# Redesigning a minibinder for a RelE/StbE toxin

The target is a bacterial mRNA interferase of the RelE/StbE family, the toxin of a type II toxin-antitoxin system. Its binding site combines a helix bearing hydrophobic side chains with loops that offer aromatic, aliphatic and acidic residues.

Target sequence: MLLRPLKSRATTYLPSSSGKNLVSKMTYTIKYSPAVEKNLRALPQKELIRIKKKIESLAEKLPDRVTTKMKGNNNFHKIRSGNYRIIYEIHDDVLVVLVVKIGHRKDIYKHLS

Starting minibinder, 89 residues: STDRQRIRRLARIVRNMINVFKEALRLLEKNNGPKKFIREFKKIIKEAKRFLKRIENDPNVKYEDAAREYRKFFARGRRLLIEVLKAQQ

Here is the predicted structure of the unmutated complex.
């Protein structure tokens, strides 16, 4: 057993608003294109939750990338969630993951080129 | 070239990141933060400034290599910020 001083004497080195502001400048935000927002509303709720958790987990790992950049002259990346595929862009300059397409694996590659 | 244009944009992004590190350092020094964090932020700032000079001045730097190195600085800086916030809870 070790007796430790109470943490109640901790000093605020980064005031709460300043500390959260600095972290936010180092955190990726997920945004959905208008087409994707429409598609999300059409998904079964269980799939929607699963897909959102997958995208959130991806964004938390950025900028470390475990992702598949799609072939071709584009800046798209893909990730899978069950039978669904998620196509997204990563914008490091504004710290945004922009989800540009979500769809069933059979249909997802139509209309990307 | 397009690669040089991409590197110029990346250099602006790196400078903005360094400014975030400098503000963290300023607050830590102002509020007598733990010396470990002050040293870590001074070190990452120094290293990131050398990186910035290299991408600005060396015509042989390729964008993909520079972008990869930027992402390592970014991840390291974010971890330091989170560690400071945890330590002051």
């Amino acid at each position: 057993m070790l007796l430790r001083p109470l943490k109640s004497r901790a000093t605020t080195y980064l005031p709460s608003s300043s500390g959260k502001n600095l972290v936010s400048k180092m955190t990726y935000t997920i945004k959905y294109s208008p087409a994707v927002e429409k598609n999300l509303r059409a998904l079964p709720q269980k799939e929607l939750i699963r897909i959102k958790k997958k995208i959130e987990s991806l964004a938390e790992k950025l900028p470390d990338r475990v992702t598949t950049k799609m072939k071709g002259n584009n800046n798209f990346h893909k990730i899978r969630s069950g039978n669904y595929r998620i196509i997204y862009e990563i914008h490091d300059d504004v710290l945004v993951v922009l989800v540009v397409k979500i769809g069933h694996r059979k249909d997802i590659y139509k209309h990307l080129s | 070239s397009t690669d040089r244009q991409r590197i110029r944009r990346l250099a602006r992004i790196v400078r903005n990141m360094i400014n975030v590190f400098k503000e963290a350092l300023r607050l830590l020094e102002k509020n007598n933060g733990p010396k470990k964090f002050i040293r870590e932020f001074k070190k990452i700032i120094k290293e990131a400034k050398r990186f910035l000079k290299r991408i600005e001045n060396d015509p042989n730097v390729k964008y993909e290599d520079a972008a990869r190195e930027y992402r390592k600085f970014f991840a390291r800086g974010r971890r330091l910020l989170i560690e400071v916030l945890k330590a002051q809870q």

All structures and binding outcomes here are computed, not measured. Each trial alters the best design so far, and its changes carry forward only if predicted binding improves.

## Trial 1: I13K/A87V

By the model's reckoning, I13K/A87V binds about as well as the starting design, which stays. In the binder's first helix, Ile13 rests against target Asp93, while lysine lies against Asp92, with no evident payoff from its opposite charge. In the third helix, Val87 only grazes target Tyr13, where alanine had no steady contact.

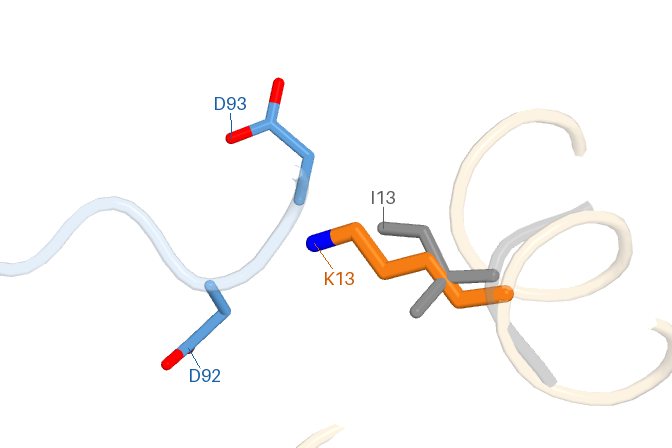
I13K beside target Asp92 and Asp93, with the old side chain gray, the new one orange and target residues blue. Here and below, any dashes link polar atoms that lie close in one sampled model; the discussion ignores those that don't recur across predictions.

## Trial 2: V20W/P34L

Consider V20W/P34L: predicted affinity falls. First-helix Val20 nestles against target Leu22, Lys25 and Met26, and tryptophan trades Leu22 for Leu95. Binder loop position 34 still meets target Tyr13, but binder Leu28, Asn31 and Val84 lose interactions with it. Either larger side chain could be disturbing the fit.

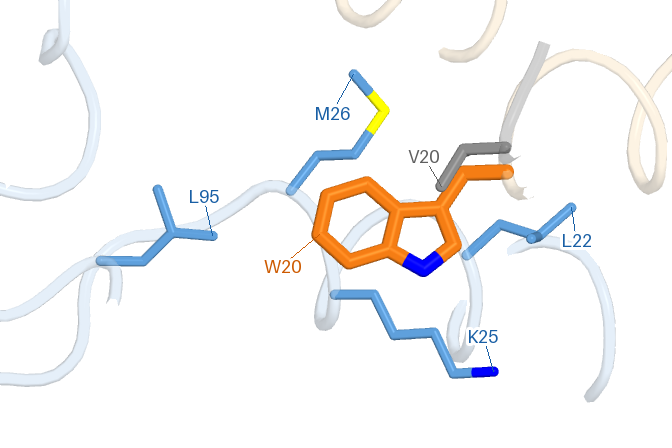
V20W with target Leu22, Lys25, Met26 and Leu95.

## Trial 3: A24G/Q88Y

Per the model, A24G/Q88Y probably does not alter affinity. Binder position 24 only brushes the target with either residue. Near the binder's end, tyrosine keeps Gln88's contact with target Tyr13 and Leu14 but gives up the hydrogen bonds to their backbone, suggesting those bonds are dispensable.

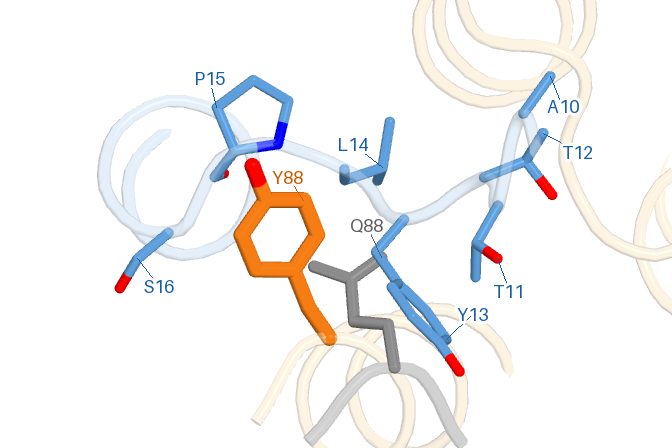
Q88Y along the target stretch from Ala10 to Ser16.

## Trial 4: L85Q

L85Q leaves the binder's predicted potency about the same. Third-helix Leu85 touches target Leu14 and Gly19, whereas glutamine meets Val23. This position apparently does not require a hydrophobic side chain.

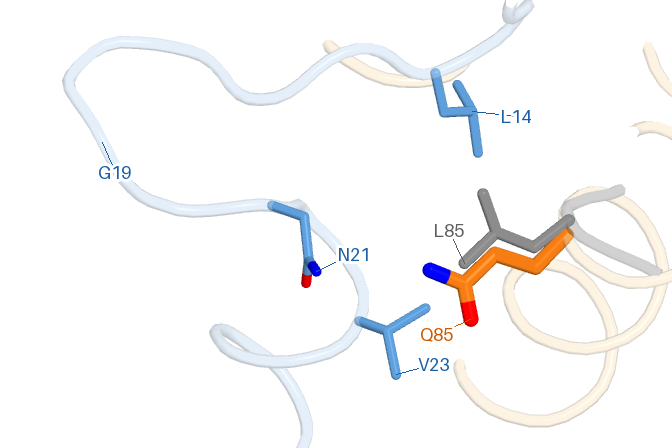
L85Q near target Leu14, Gly19 and Val23.

## Trial 5: I13V/R78V

The model rates I13V/R78V a far weaker binder than the best design so far. Binder Ile13 touches target Asp93, while third-helix Arg78 lies against target Met26 and hydrogen-bonds to the backbone of Met26 and Leu62. A valine side chain cannot make such bonds, but the variant has no reliable placement, and neither change is isolated.

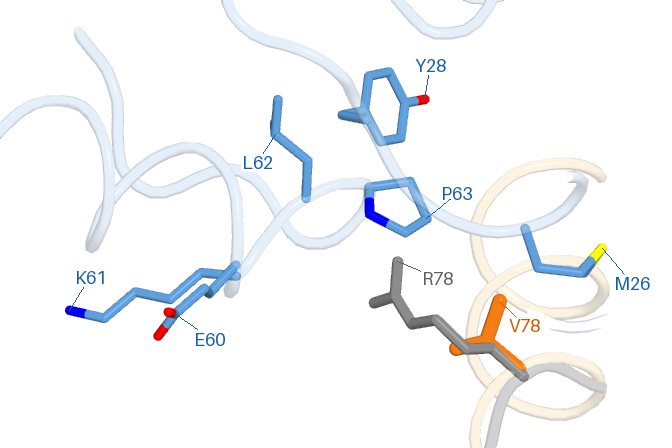
R78V laid onto the earlier design's pose, near target Met26, Glu60 and Leu62.

## Trial 6: N31E/Q89N

With N31E/Q89N, computed affinity is essentially neither raised nor lowered. Glutamate preserves binder Asn31's packing against target Tyr13 but loses the hydrogen bond to its backbone. At the binder's tip, Asn89 drops a faint contact with target Ala10. Both interactions appear expendable.

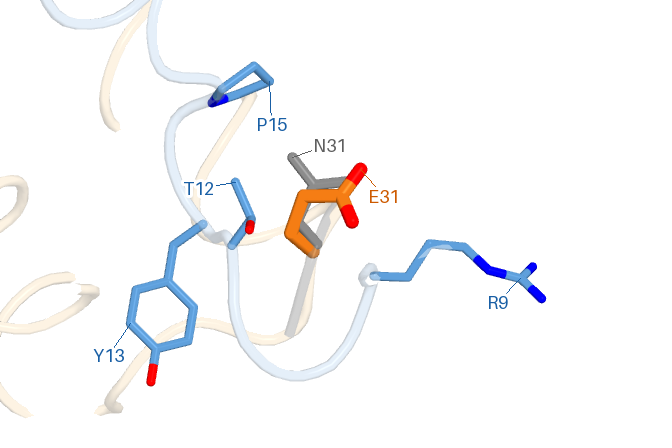
N31E beside target Thr12, Tyr13 and Pro15.

## Trial 7: I13Y/R78L

Per the model, I13Y/R78L probably lowers affinity. A bulky ring replaces the isoleucine next to target Asp93, and leucine removes binder Arg78's ability to hydrogen-bond to the target backbone. Either could hurt, and the bound arrangement is too uncertain to reveal new contacts.

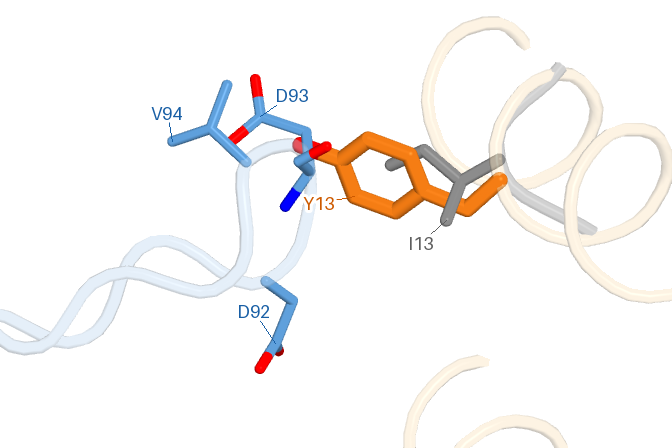
I13Y laid onto the earlier design's pose, beside target Asp92, Asp93 and Val94.

## Trial 8: V20A/R71A

V20A/R71A renders the binder less potent in the prediction. Ala20 merely skims target Leu22, giving up valine's packing on the target helix. Third-helix Ala71 touches target Pro63 and Asp64 but loses arginine's salt bridge to Asp92. These losses seem to outweigh any relief from removing a positive charge near target Arg65.

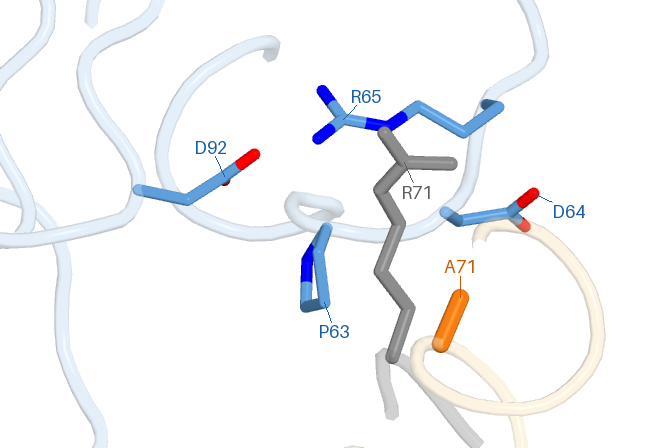
R71A with target Pro63, Asp64, Arg65 and Asp92.

## Trial 9: F74M

By the model's reckoning, F74M roughly matches the best design so far. Third-helix Phe74 sits among target Met26, Tyr28, Pro63 and Leu95. Methionine retains all but Tyr28, so a flexible hydrophobic chain seems an adequate substitute here.

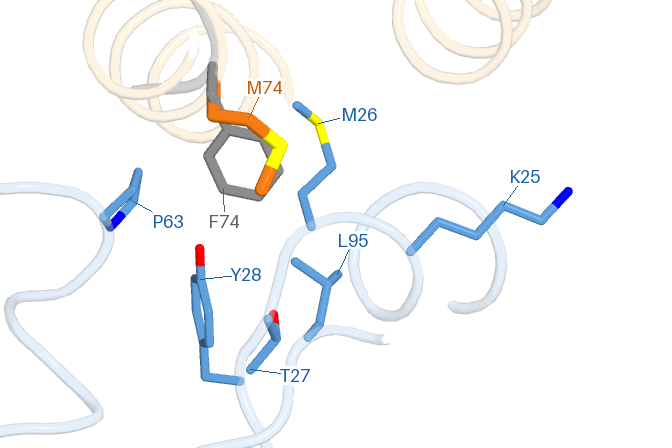
F74M among target Met26, Tyr28, Pro63 and Leu95.

## Trial 10: V84W/L85I

Take V84W/L85I: modelled affinity holds about level. Binder Trp84 keeps valine's contact with target Leu14 but loses Tyr13, and Ile85 exchanges target Leu14 for Val23. Binder Leu28 and Asn31 also let go of Tyr13, so the similar losses in trial 2 may not explain that result.

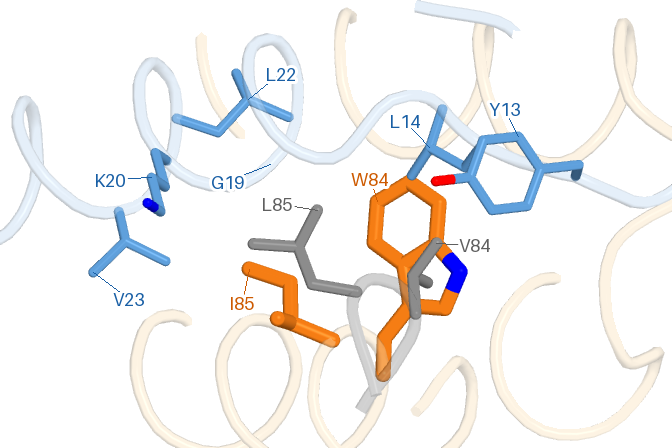
V84W/L85I near target Tyr13, Leu14, Gly19 and Val23.

## Trial 11: I13N/V20F

The model suggests I13N/V20F makes little difference to affinity. Phe20 keeps valine's partners on the target helix. Asn13 replaces packing against target Asp93 with hydrogen bonds to the Asp92 and Asp93 backbone and a Leu95 contact, while binder Arg6 gains a salt bridge to Asp93. The added contacts bring no clear benefit, and the starting design remains in place.

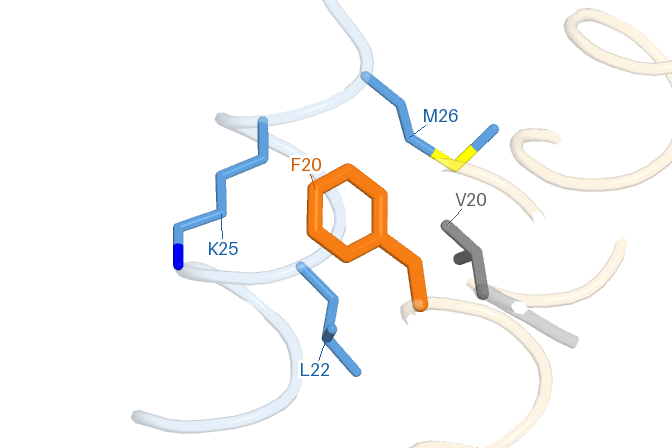
V20F against target Leu22, Lys25 and Met26.

## Trial 12: I13T/Y63R

I13T/Y63R renders the binder more potent in the model, and both changes carry forward. Thr13 meets target Asp92 instead of Asp93. Third-helix Arg63 brushes target Asn75, where tyrosine had no steady partner. Binder Arg71 gains target Ile90, while binder Phe74 loses target Pro63. These shifts do not clearly explain the gain.

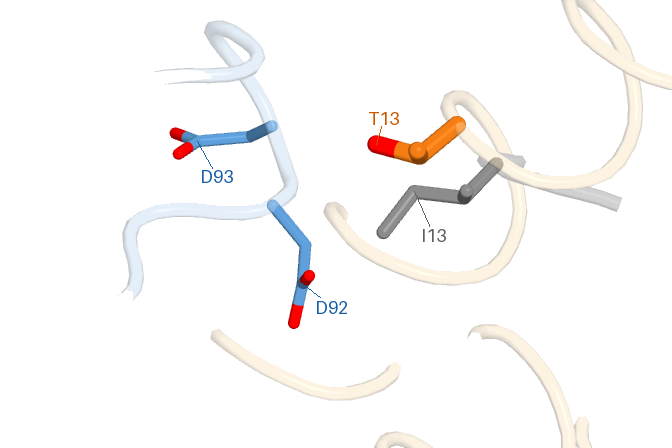
I13T beside target Asp92 and Asp93.

## Trial 13: R78L

By the model's reckoning, R78L is a far weaker binder than the best design so far. Arg78 lies against target Met26 in that design, and the leucine variant cannot be placed with confidence. This isolates position 78: hydrophobicity alone seems unable to replace arginine's reach and charged tip.

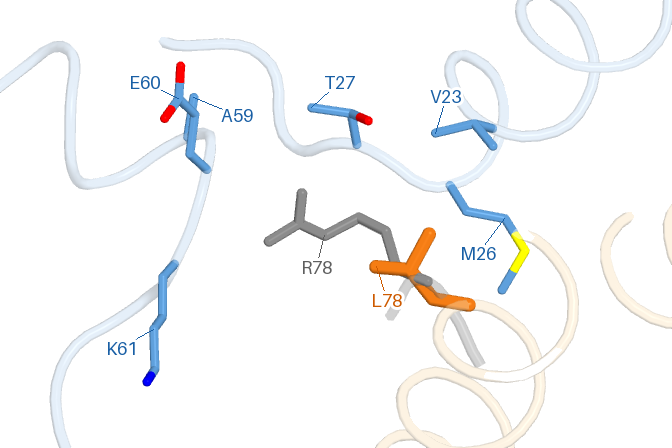
R78L near target Met26, Thr27 and Glu60.

## Trial 14: G77L

Consider G77L: predicted affinity drops sharply. Both glycine and leucine at this third-helix position only graze target Met26, and binder Leu81 loses its contact with that residue. Other contacts appear, so the cause is unclear, though the extra bulk may crowd the binder's own helices.

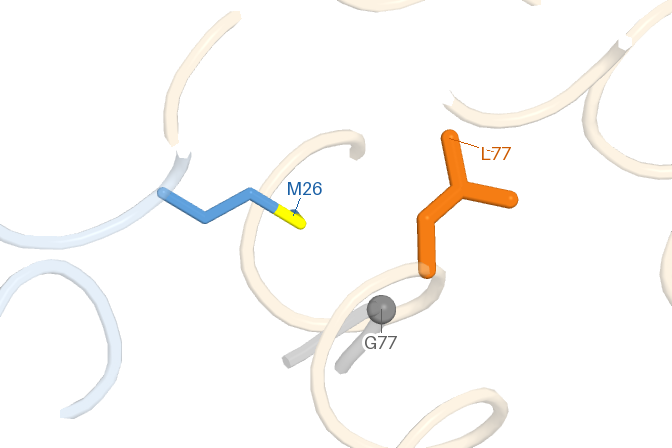
G77L beside target Met26.

## Trial 15: T13V/F21A

Per the model, T13V/F21A probably boosts affinity, and both changes are kept. Val13 trades threonine's contact with target Asp92 for Asp93 and Leu95, the latter a natural hydrophobic partner. First-helix Ala21 gives up phenylalanine's contact with target Met26. Binder Leu10 now reaches target Asp92 and Asp93, and binder Tyr70 hydrogen-bonds to target Tyr28. The helices may settle better, but neither change earns credit alone.

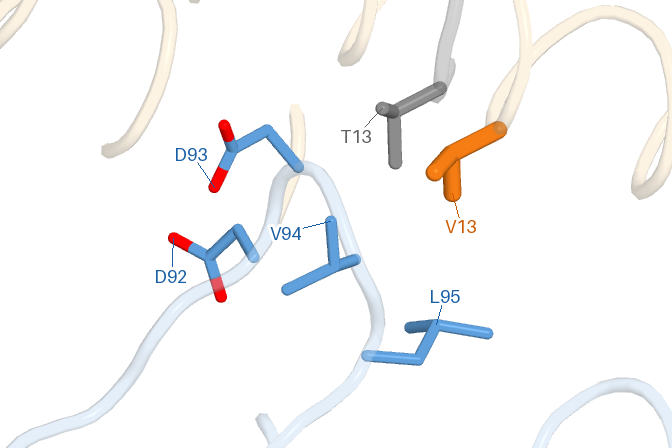
T13V with target Asp92, Asp93 and Leu95.

## Trial 16: L28I/F74M

L28I/F74M is predicted to make the binder far less potent. First-helix Ile28 only skims target Tyr13, where leucine packed. Met74 keeps phenylalanine's partners, yet binder Tyr70 loses its bond to target Tyr28, and binder Arg78 its salt bridge to target Glu60. Since F74M was tolerated earlier, the cause could be L28I, the combination or the altered background.

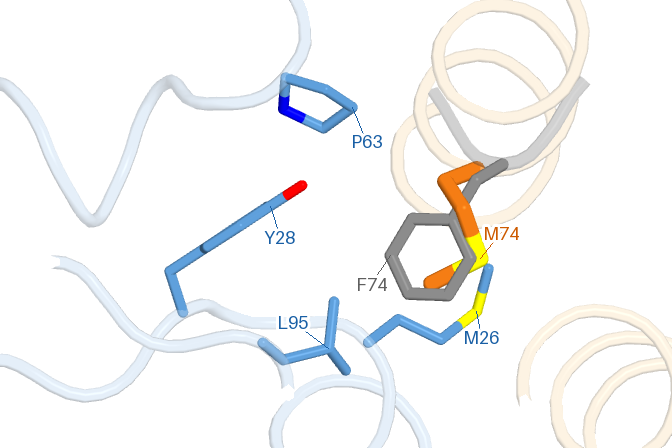
F74M with target Met26, Tyr28, Pro63 and Leu95.

## Trial 17: F74L/R78Q

The model rates F74L/R78Q weaker than the best design so far. Leu74 keeps target Met26 and gains Tyr28 but loses Pro63 and Leu95. Gln78 retains a hydrogen bond to target Thr27, without arginine's backbone bonds or Glu60 salt bridge. Shorter reach and lost charge are plausible causes.

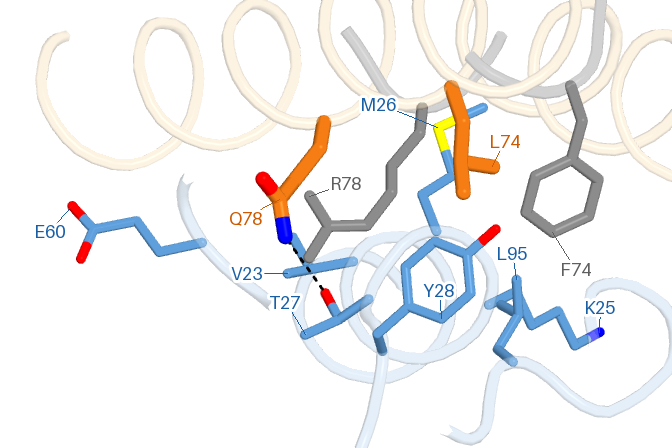
F74L/R78Q among target Met26, Thr27, Tyr28, Glu60 and Leu95.

## Trial 18: R63Y

With R63Y, computed affinity rises, and this return to the original residue is kept. Arg63 has no steady target contact by now, whereas tyrosine rests against target Asp93 and hydrogen-bonds to its side chain and backbone. Binder Arg6 also gains a salt bridge there. Tyr63 made no such contacts at the start, so its value seems to depend on its surroundings.

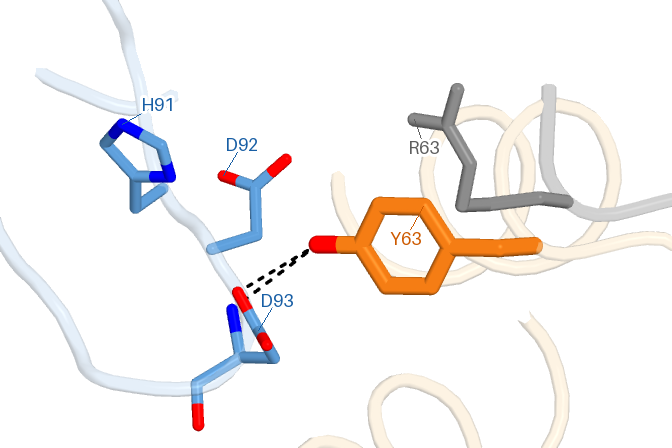
R63Y beside target His91, Asp92 and Asp93.

## Trial 19: F74W/R78Y

Per the model, F74W/R78Y probably lowers affinity. Trp74 hydrogen-bonds to the target Met26 backbone but trades Pro63 and Leu95 for Tyr28 and Glu60. Tyr78 lies against target Val23 and Met26 without arginine's hydrogen bonds. The new ring contacts apparently fail to replace what is lost.

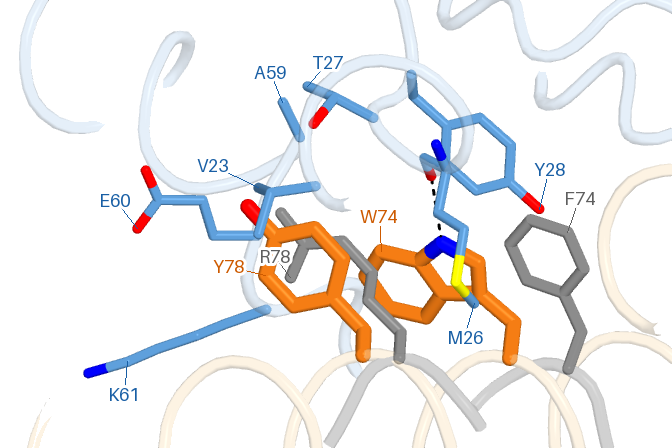
F74W/R78Y near target Val23, Met26, Tyr28 and Glu60.

## What this target wants

The best design overall comes from trial 18. It differs from the start only by I13V/F21A, yet is predicted to bind far better.

Final sequence: STDRQRIRRLARVVRNMINVAKEALRLLEKNNGPKKFIREFKKIIKEAKRFLKRIENDPNVKYEDAAREYRKFFARGRRLLIEVLKAQQ

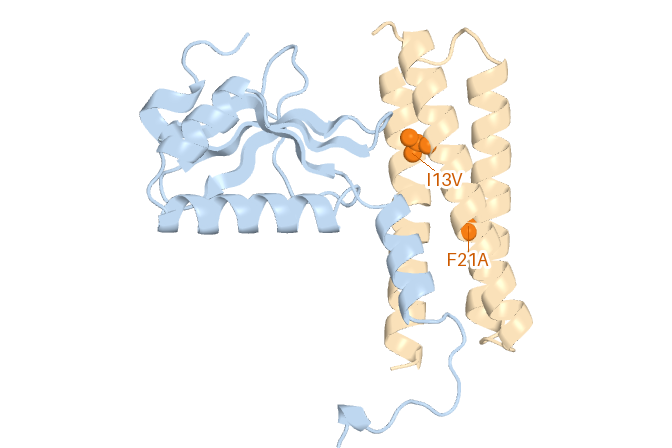
The final complex, with the target pale blue, the binder pale orange and the I13V/F21A side chains as orange spheres.

The predictions favor a hydrophobic center around target Met26, with polar contacts beside it. Binder Arg78 has the strongest support: it packs against Met26 and hydrogen-bonds to target Thr27 and the backbone of Met26 and Glu60, and every variant replacing it fares worse. Binder position 74 suits phenylalanine, spanning target Met26, Pro63 and Leu95. Position 20 suits valine or phenylalanine, either of which covers target Leu22, Lys25 and Met26.

The predictions also favor binder Val13 and Ala21 together. In that setting, Tyr63 hydrogen-bonds to the target's acidic Asp92–Asp93 loop, while binder Arg6, Arg9 and Arg71 supply salt bridges. Toward target Tyr13 and Leu14, binder positions 31, 84, 85 and 88 appear more forgiving.

The model argues against replacing Arg78, putting a bulky residue such as leucine at binder Gly77, or trimming Val20 and Arg71 together to alanine.